# Shaping a nanobody against a YlxR family protein

The starting design is a 119-residue nanobody (VHH) that sits against a YlxR family protein from Glycomycetaceae, mainly using its CDR2 and CDR3 loops. Every structure and binding effect here is a computational prediction, and none was measured in a laboratory.

Target sequence: MKQTKGAARVRSPREEVDLPVVRNARPIRTCAGCRKRTTADRLLRIVADPTSRTGGEPVRLLPDPKRRLSGRGVHVHRSGQCLELALRKRALGRALRVEGKVDAGAVRTFFDSEA

Starting nanobody: QVQLVESGGGLVQAGGSLRLSCGASGTISGLAAMGWYRQASGKQRELVASIINGGYTRYADSVKGRFTISRDNAKNTVYLQMNSLKPEDTAVYYCKAWFNRGGRIVDYWGQGTQVTVSS

Residues are numbered sequentially along each chain, without an antibody numbering scheme. In the binder's CDR2, I52 and Y56 lie against a nonpolar patch formed by the target's P50, L62, P63 and L69. Nearby, binder S50 touches target T51, the backbone of binder T57 hydrogen-bonds to target R60, and binder R58 forms a salt bridge with target E57.

In CDR3, binder W98 and I105 rest on target T51 and P50 respectively, and binder N100 hydrogen-bonds to target S70. Each variant is built on the current lead, initially this design, and compared with it.

## S to Y at position 50, I to Q at position 52

Binder S50 touches target T51, while binder I52 nestles among target P50, L62 and L69. Do these changes sacrifice binding strength?

Yes, a great deal is predicted to be lost, and the variant finds no reliable placement. Tyrosine may crowd the site, or polar glutamine may suit its nonpolar neighbors poorly.

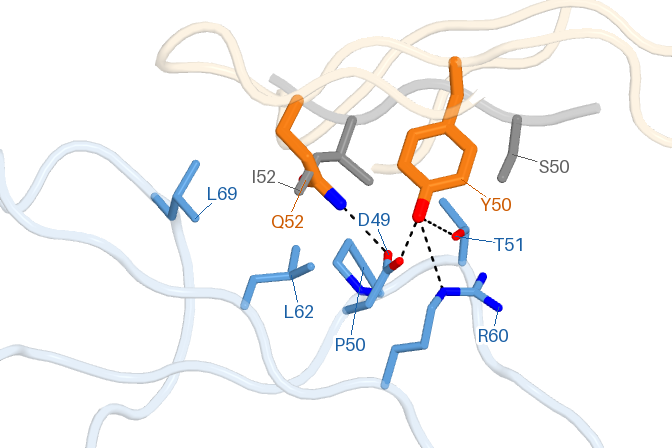
I to Q at position 52 and S to Y at position 50 near target P50, T51, L62 and L69, with old side chains gray, new ones orange and target residues blue. Each close-up shows one of several predicted models, with close polar atoms joined by dashes; a bond that most other predictions lack is treated as absent in the text.

## Y to I at position 56, R to L at position 58

Binder Y56 covers target L62, P63 and L69 and hydrogen-bonds to the P63 backbone. Binder R58 pairs with target E57. Would these changes be expected to raise or lower binding?

Lower it, most likely. The binding geometry becomes uncertain. Both replacements are hydrophobic, but they remove a flat ring and a salt bridge, and either loss could matter.

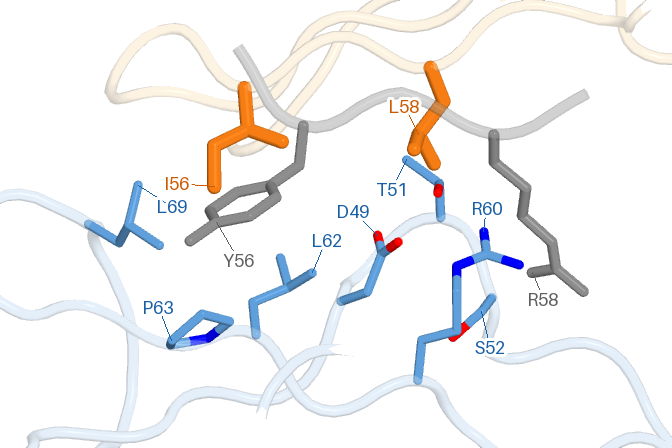
Y to I at position 56 and R to L at position 58 near target R60, L62, P63 and L69.

## I to V at position 52

This change trims one carbon from binder I52, which touches target P50, L62 and L69. Would skipping it mean missing a better binder?

Yes, it is predicted to bind better and becomes the current lead. V52 keeps target P50 and L62 but lets go of L69, while binder R58 gains hydrogen bonds to target T51 and its backbone. A smaller nonpolar side chain may let CDR2 settle more comfortably.

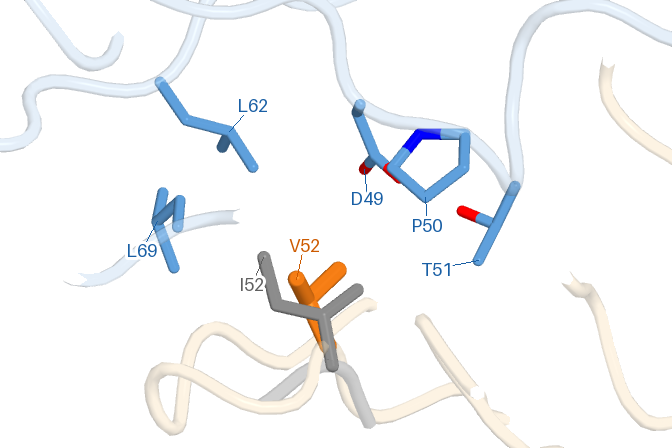
I to V at position 52 beside target P50, L62 and L69.

## Y to K at position 56, K to L at position 96

Binder Y56 lies over target L62, P63 and L69, whereas binder K96 in CDR3 only grazes target T54. Is this variant predicted to bind more strongly?

No, it appears to bind far more weakly. The nanobody adopts a different pose, with K56 forming a salt bridge to target D112 and L96 making no lasting contact. A charge probably suits the original nonpolar patch poorly, though the second change may contribute.

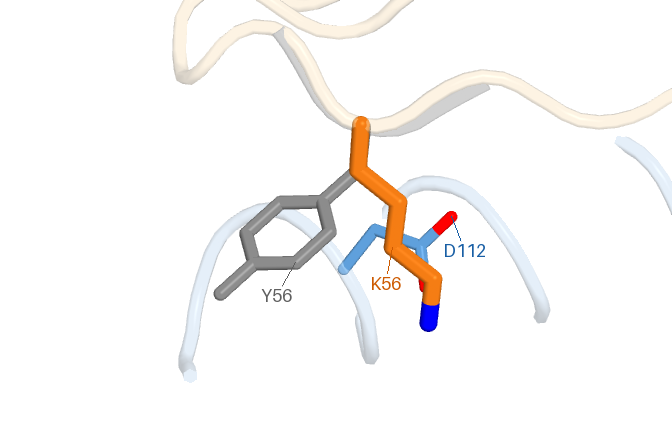
Y to K at position 56 with target D112, the old binder laid onto the new pose.

## W to T at position 98, I to V at position 105

In the current lead, binder W98 covers target P50 and T51 and hydrogen-bonds to the P50 backbone. Binder I105 also leans on that proline. Do these changes weaken or strengthen the association?

They are predicted to weaken it. T98 still touches target P50 but loses T51 and the hydrogen bond, and V105 hardly reaches P50. Shrinking both probably leaves this target loop too exposed.

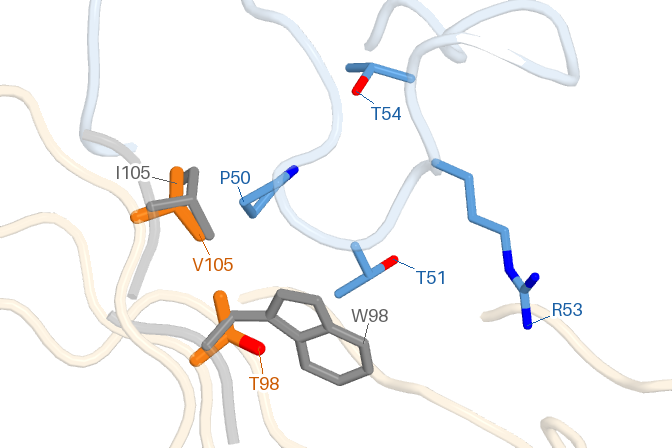
W to T at position 98 and I to V at position 105 beside target P50 and T51.

## Y to R at position 56, W to L at position 98

Binder Y56 sets its ring against target L62, P63 and L69, and binder W98 does the same against target P50 and T51. How does replacing both affect binding?

It sharply erodes predicted binding, leaving no dependable pose. Arginine brings charge to a nonpolar surface, and leucine lacks tryptophan's breadth and hydrogen-bond donor. Either could be responsible.

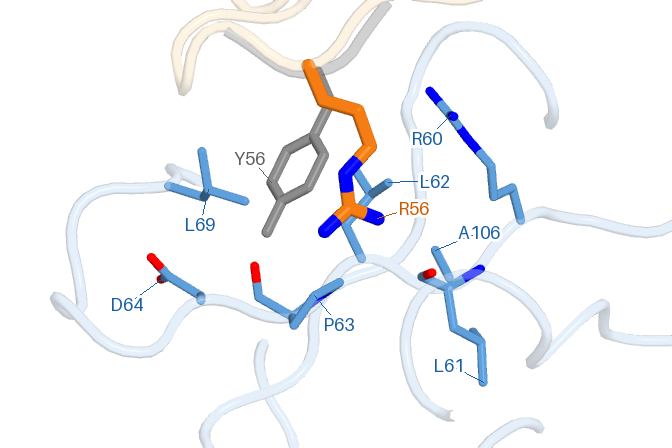
Y to R at position 56 near target R60, L62, P63 and L69, the variant laid onto the earlier design's pose.

## G to T at position 54, N to Y at position 100

Binder G54 in CDR2 brushes target L69, and binder N100 hydrogen-bonds to target S70. Do the larger side chains cost binding strength?

No, predicted strength is preserved, and the current lead stays. T54 reaches target R68 and L69, while Y100 lies against target S70 and G71 and bonds to the S70 backbone. Binder Y56, however, loses target L69 and its bond to P63, so gains and losses may cancel.

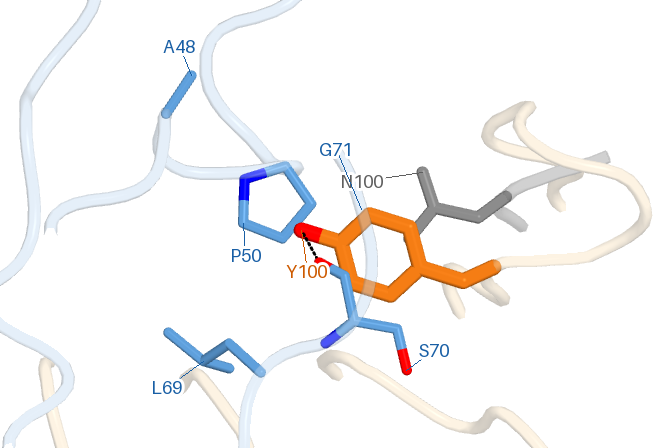
N to Y at position 100 beside target L69, S70 and G71.

## G to A at position 54, Y to K at position 56

Binder G54 has only a glancing contact with target L69, while binder Y56 spans target L62, P63 and L69. Should we expect binding to rise or fall?

It most likely falls steeply, and no clear pose emerges. Since position 54 has just tolerated threonine, the lysine replacing the ring is the likelier cause.

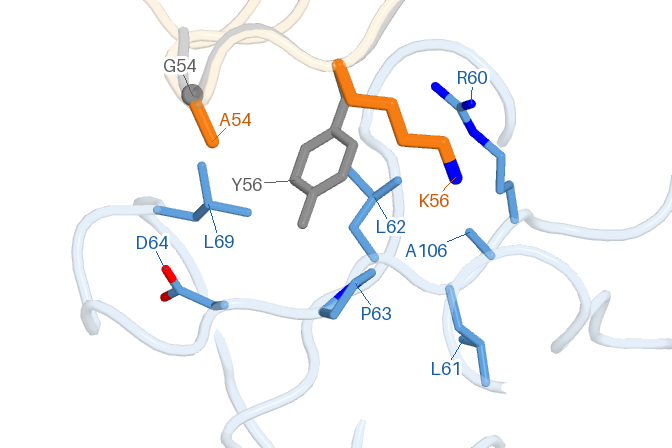
Y to K at position 56 and G to A at position 54 near target L62, P63 and L69, the variant laid onto the earlier design's pose.

## A to G at position 33, R to D at position 58

Binder A33 in CDR1 skims target P50 and T51. Binder R58 hydrogen-bonds to target T51 and touches S52 and R60, despite sharing R60's positive charge. Would passing over this variant cost us a better binder?

No, predicted binding drops sharply and the placement becomes unreliable. Aspartate might seem a natural partner for target R60, but it is short, and target D49 and E57 are acidic neighbors. Glycine could also loosen CDR1.

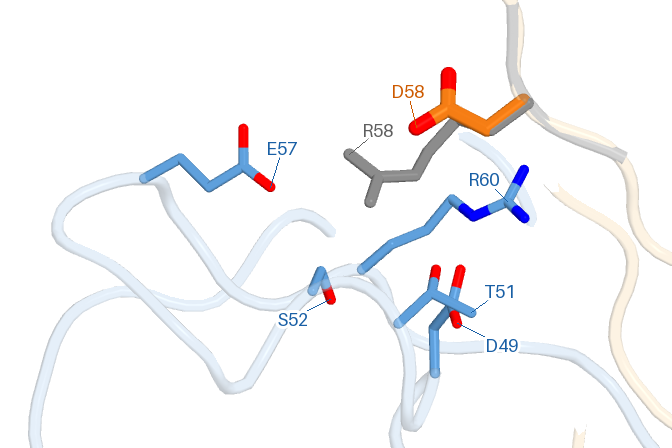
R to D at position 58 near target D49, T51, E57 and R60, the variant laid onto the earlier design's pose.

## A to V at position 32, R to I at position 58

Binder A32 in CDR1 touches target P50, and binder R58 reaches target T51, S52 and R60. Is this variant predicted to bind more tightly?

No, it appears comparable and is not carried forward. V32 keeps target P50, and I58 retains only target R60. Binder S50 loses target T51, and binder Y56 and W98 lose their bonds to the target backbone. Relief of charge repulsion, or the larger valine, may compensate.

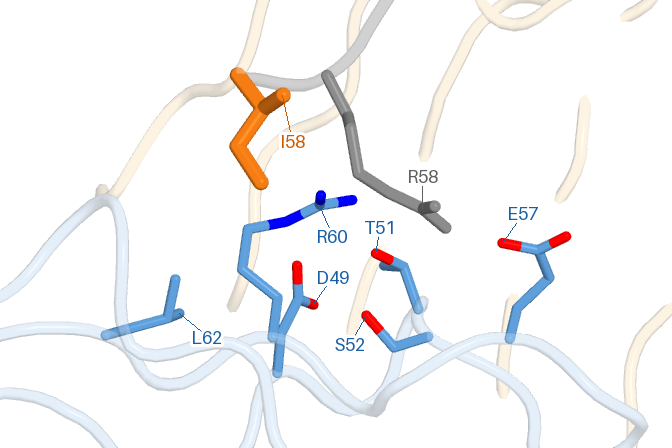
R to I at position 58 near target T51, S52 and R60.

## W to Q at position 98

Binder W98 both covers target P50 and T51 and bonds to the P50 backbone. Does glutamine weaken or strengthen the association?

It weakens it greatly in the prediction. Q98 keeps the hydrogen bond but loses the packing, and binder R58 trades a bond to target T51 for one to S52. Because this change comes alone, it suggests that tryptophan's broad ring provides something the hydrogen bond cannot.

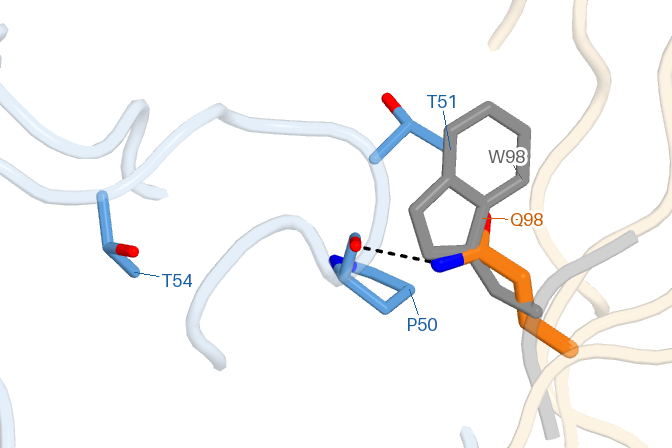
W to Q at position 98 beside target P50 and T51.

## A to L at position 32, G to I at position 54

Binder A32 rests on target P50, and binder G54 just brushes target L69. What do these bulkier hydrophobic residues do to binding?

They boost predicted binding, and this variant becomes the current lead. L32 bridges target P50 and L69, I54 meets target D64, R68 and L69, and binder V52 regains L69. Binder Y56 gives up target L69 and its bond to P63, but fuller burial of L69 probably outweighs that.

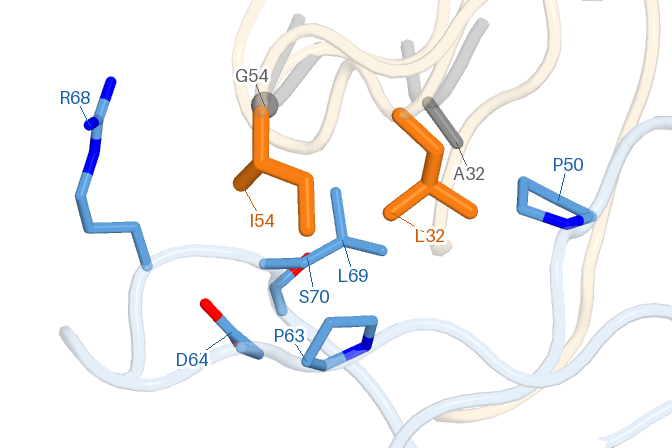
G to I at position 54 and A to L at position 32 around target P50, D64, R68 and L69.

## Y to H at position 56, T to S at position 57

Binder Y56 now touches target L62 and P63, and binder T57 bonds to target R60 through its backbone. Do these modest substitutions sacrifice strength?

Yes, the predicted loss is large. H56 and S57 keep the same partners, so the contacts do not explain it. Histidine's smaller, more polar ring is one possibility, and a more flexible CDR2 is another.

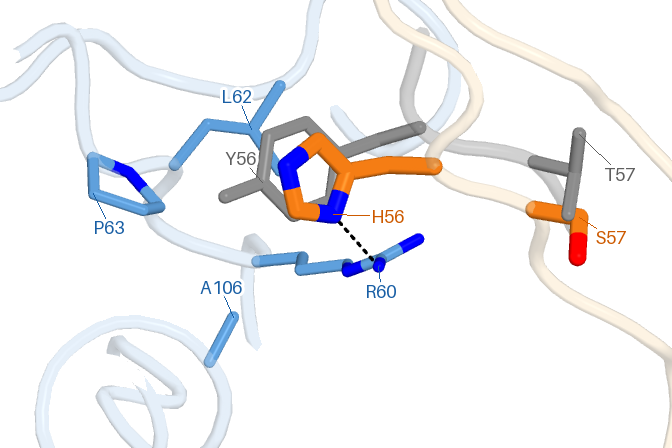
Y to H at position 56 and T to S at position 57 beside target R60, L62 and P63.

## L to A at position 32

Binder L32 spans target P50 and L69. Would restoring alanine be expected to raise or lower binding?

Lower it, most likely. A32 only skims target P50 and S70. Binder V52 loses target P50 and L69, and binder I54 loses target D64, although binder Y56 recovers its bond to P63. Leucine evidently contributes in its own right, perhaps by also steadying CDR2.

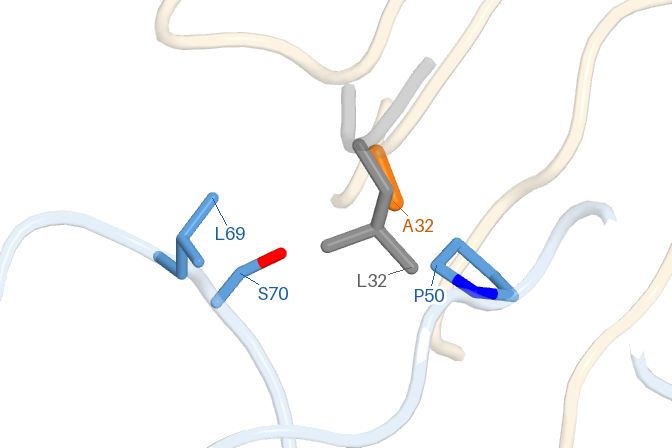
L to A at position 32 beside target P50, L69 and S70.

## N to T at position 53, Y to F at position 56

Binder N53 in CDR2 grazes target L69, and binder Y56 lies on target L62 and P63. Would leaving this variant out mean missing a better binder?

Yes, its predicted binding is better, making it the current lead. T53 and F56 keep the same partners, and binder V52 loses target P50, so the contacts offer little explanation. Shedding a hydroxyl with no steady target partner may help, but threonine could equally deserve credit.

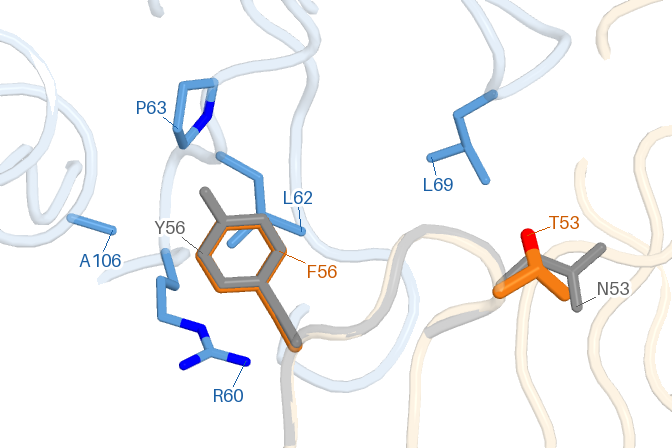
Y to F at position 56 and N to T at position 53 near target L62, P63 and L69.

## F to Y at position 56, N to G at position 100

Binder F56 covers target L62 and P63, while binder N100 touches and hydrogen-bonds to target S70. Is this variant predicted to bind more strongly?

No, it appears weaker. Y56 adds a bond to the target's P63 backbone, but G100 makes no stable contact and binder W98 stops packing against target P50. Losing the asparagine may loosen CDR3, though the two changes cannot be separated.

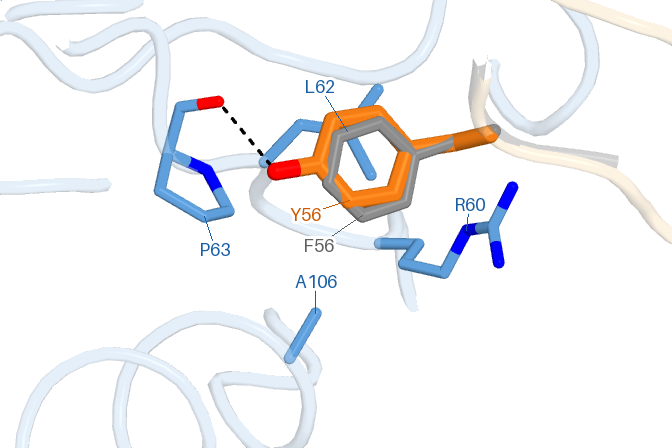
F to Y at position 56 beside target L62 and P63.

## S to T at position 50, G to S at position 102

Binder S50 touches and hydrogen-bonds to target T51, and the backbone of binder G102 in CDR3 bonds to target T4. Do these changes weaken or strengthen the association?

Neither, according to the prediction, so the current lead stands. T50 keeps serine's interactions, presumably because it retains a hydroxyl on a small side chain. S102 loses target T4, suggesting that contact is dispensable.

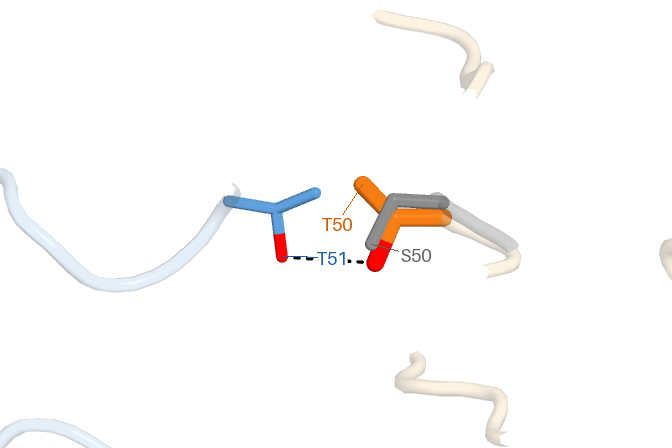
S to T at position 50 beside target T51.

## L to A at position 32, F to Y at position 56

Binder L32 touches target P50 and L69, and binder F56 touches target L62 and P63. How does restoring both original residues change binding?

It erodes predicted binding. A32 keeps only target P50, and binder W98 loses its bond to that residue's backbone. Binder Y56 and N100 gain bonds to the backbones of target P63 and S70, and binder V52 regains P50, yet these do not compensate. Losing the leucine was harmful alone and could suffice here.

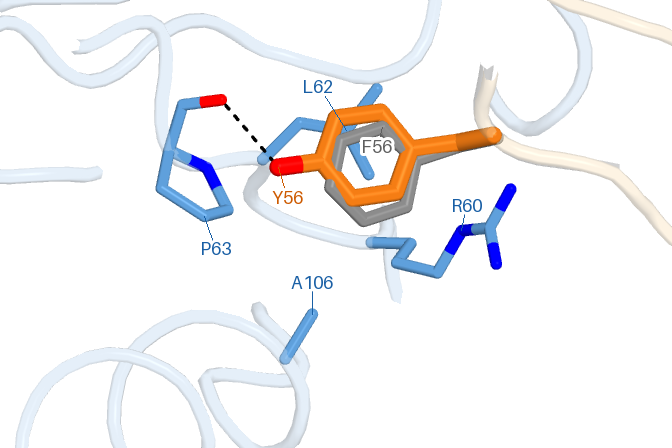
F to Y at position 56 beside target R60, L62 and P63.

## The final design and what this target wants

The best design carries A to L at position 32, I to V at position 52, N to T at position 53, G to I at position 54 and Y to F at position 56. It is predicted to bind far better than the start, with a confidently modelled interface.

Final nanobody: QVQLVESGGGLVQAGGSLRLSCGASGTISGLLAMGWYRQASGKQRELVASIVTIGFTRYADSVKGRFTISRDNAKNTVYLQMNSLKPEDTAVYYCKAWFNRGGRIVDYWGQGTQVTVSS

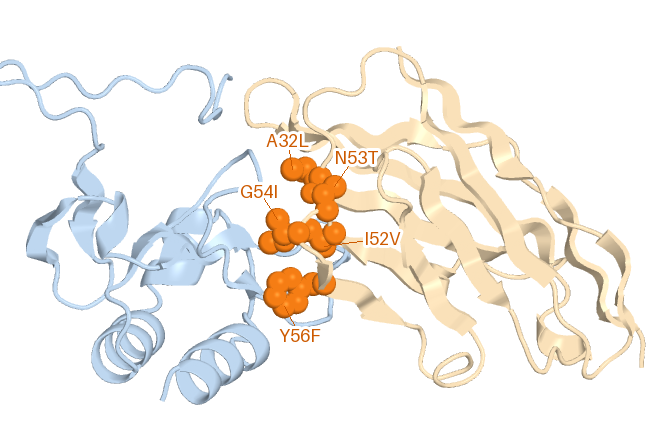
The whole final complex, with the target pale blue, the binder pale orange and side chains that differ from the start as orange spheres.

The predictions favor well-fitted nonpolar cover over the target's P50, L62, P63 and L69. Single changes support leucine's reach at binder position 32, compact valine at 52 and tryptophan's broad ring at 98. Paired changes suggest a hydrophobic residue at 54 and phenylalanine or tyrosine at 56, with phenylalanine in the best design.

Around that core, the predictions favor keeping a small hydroxyl-bearing residue at binder position 50 for target T51, the backbone bond from binder 57 to target R60, and a side chain at binder 100 that reaches target S70. Binder R58 supplies hydrogen bonds but appears replaceable in at least one pairing.

They disfavor shrinking binder position 32 or 98. Variants with a charge or histidine at 56, aspartate at 58, or tyrosine at 50 alongside glutamine at 52 also fare poorly, though none of those changes appears alone. On this target, an added hydrogen bond or salt bridge does not appear to make up for lost nonpolar packing.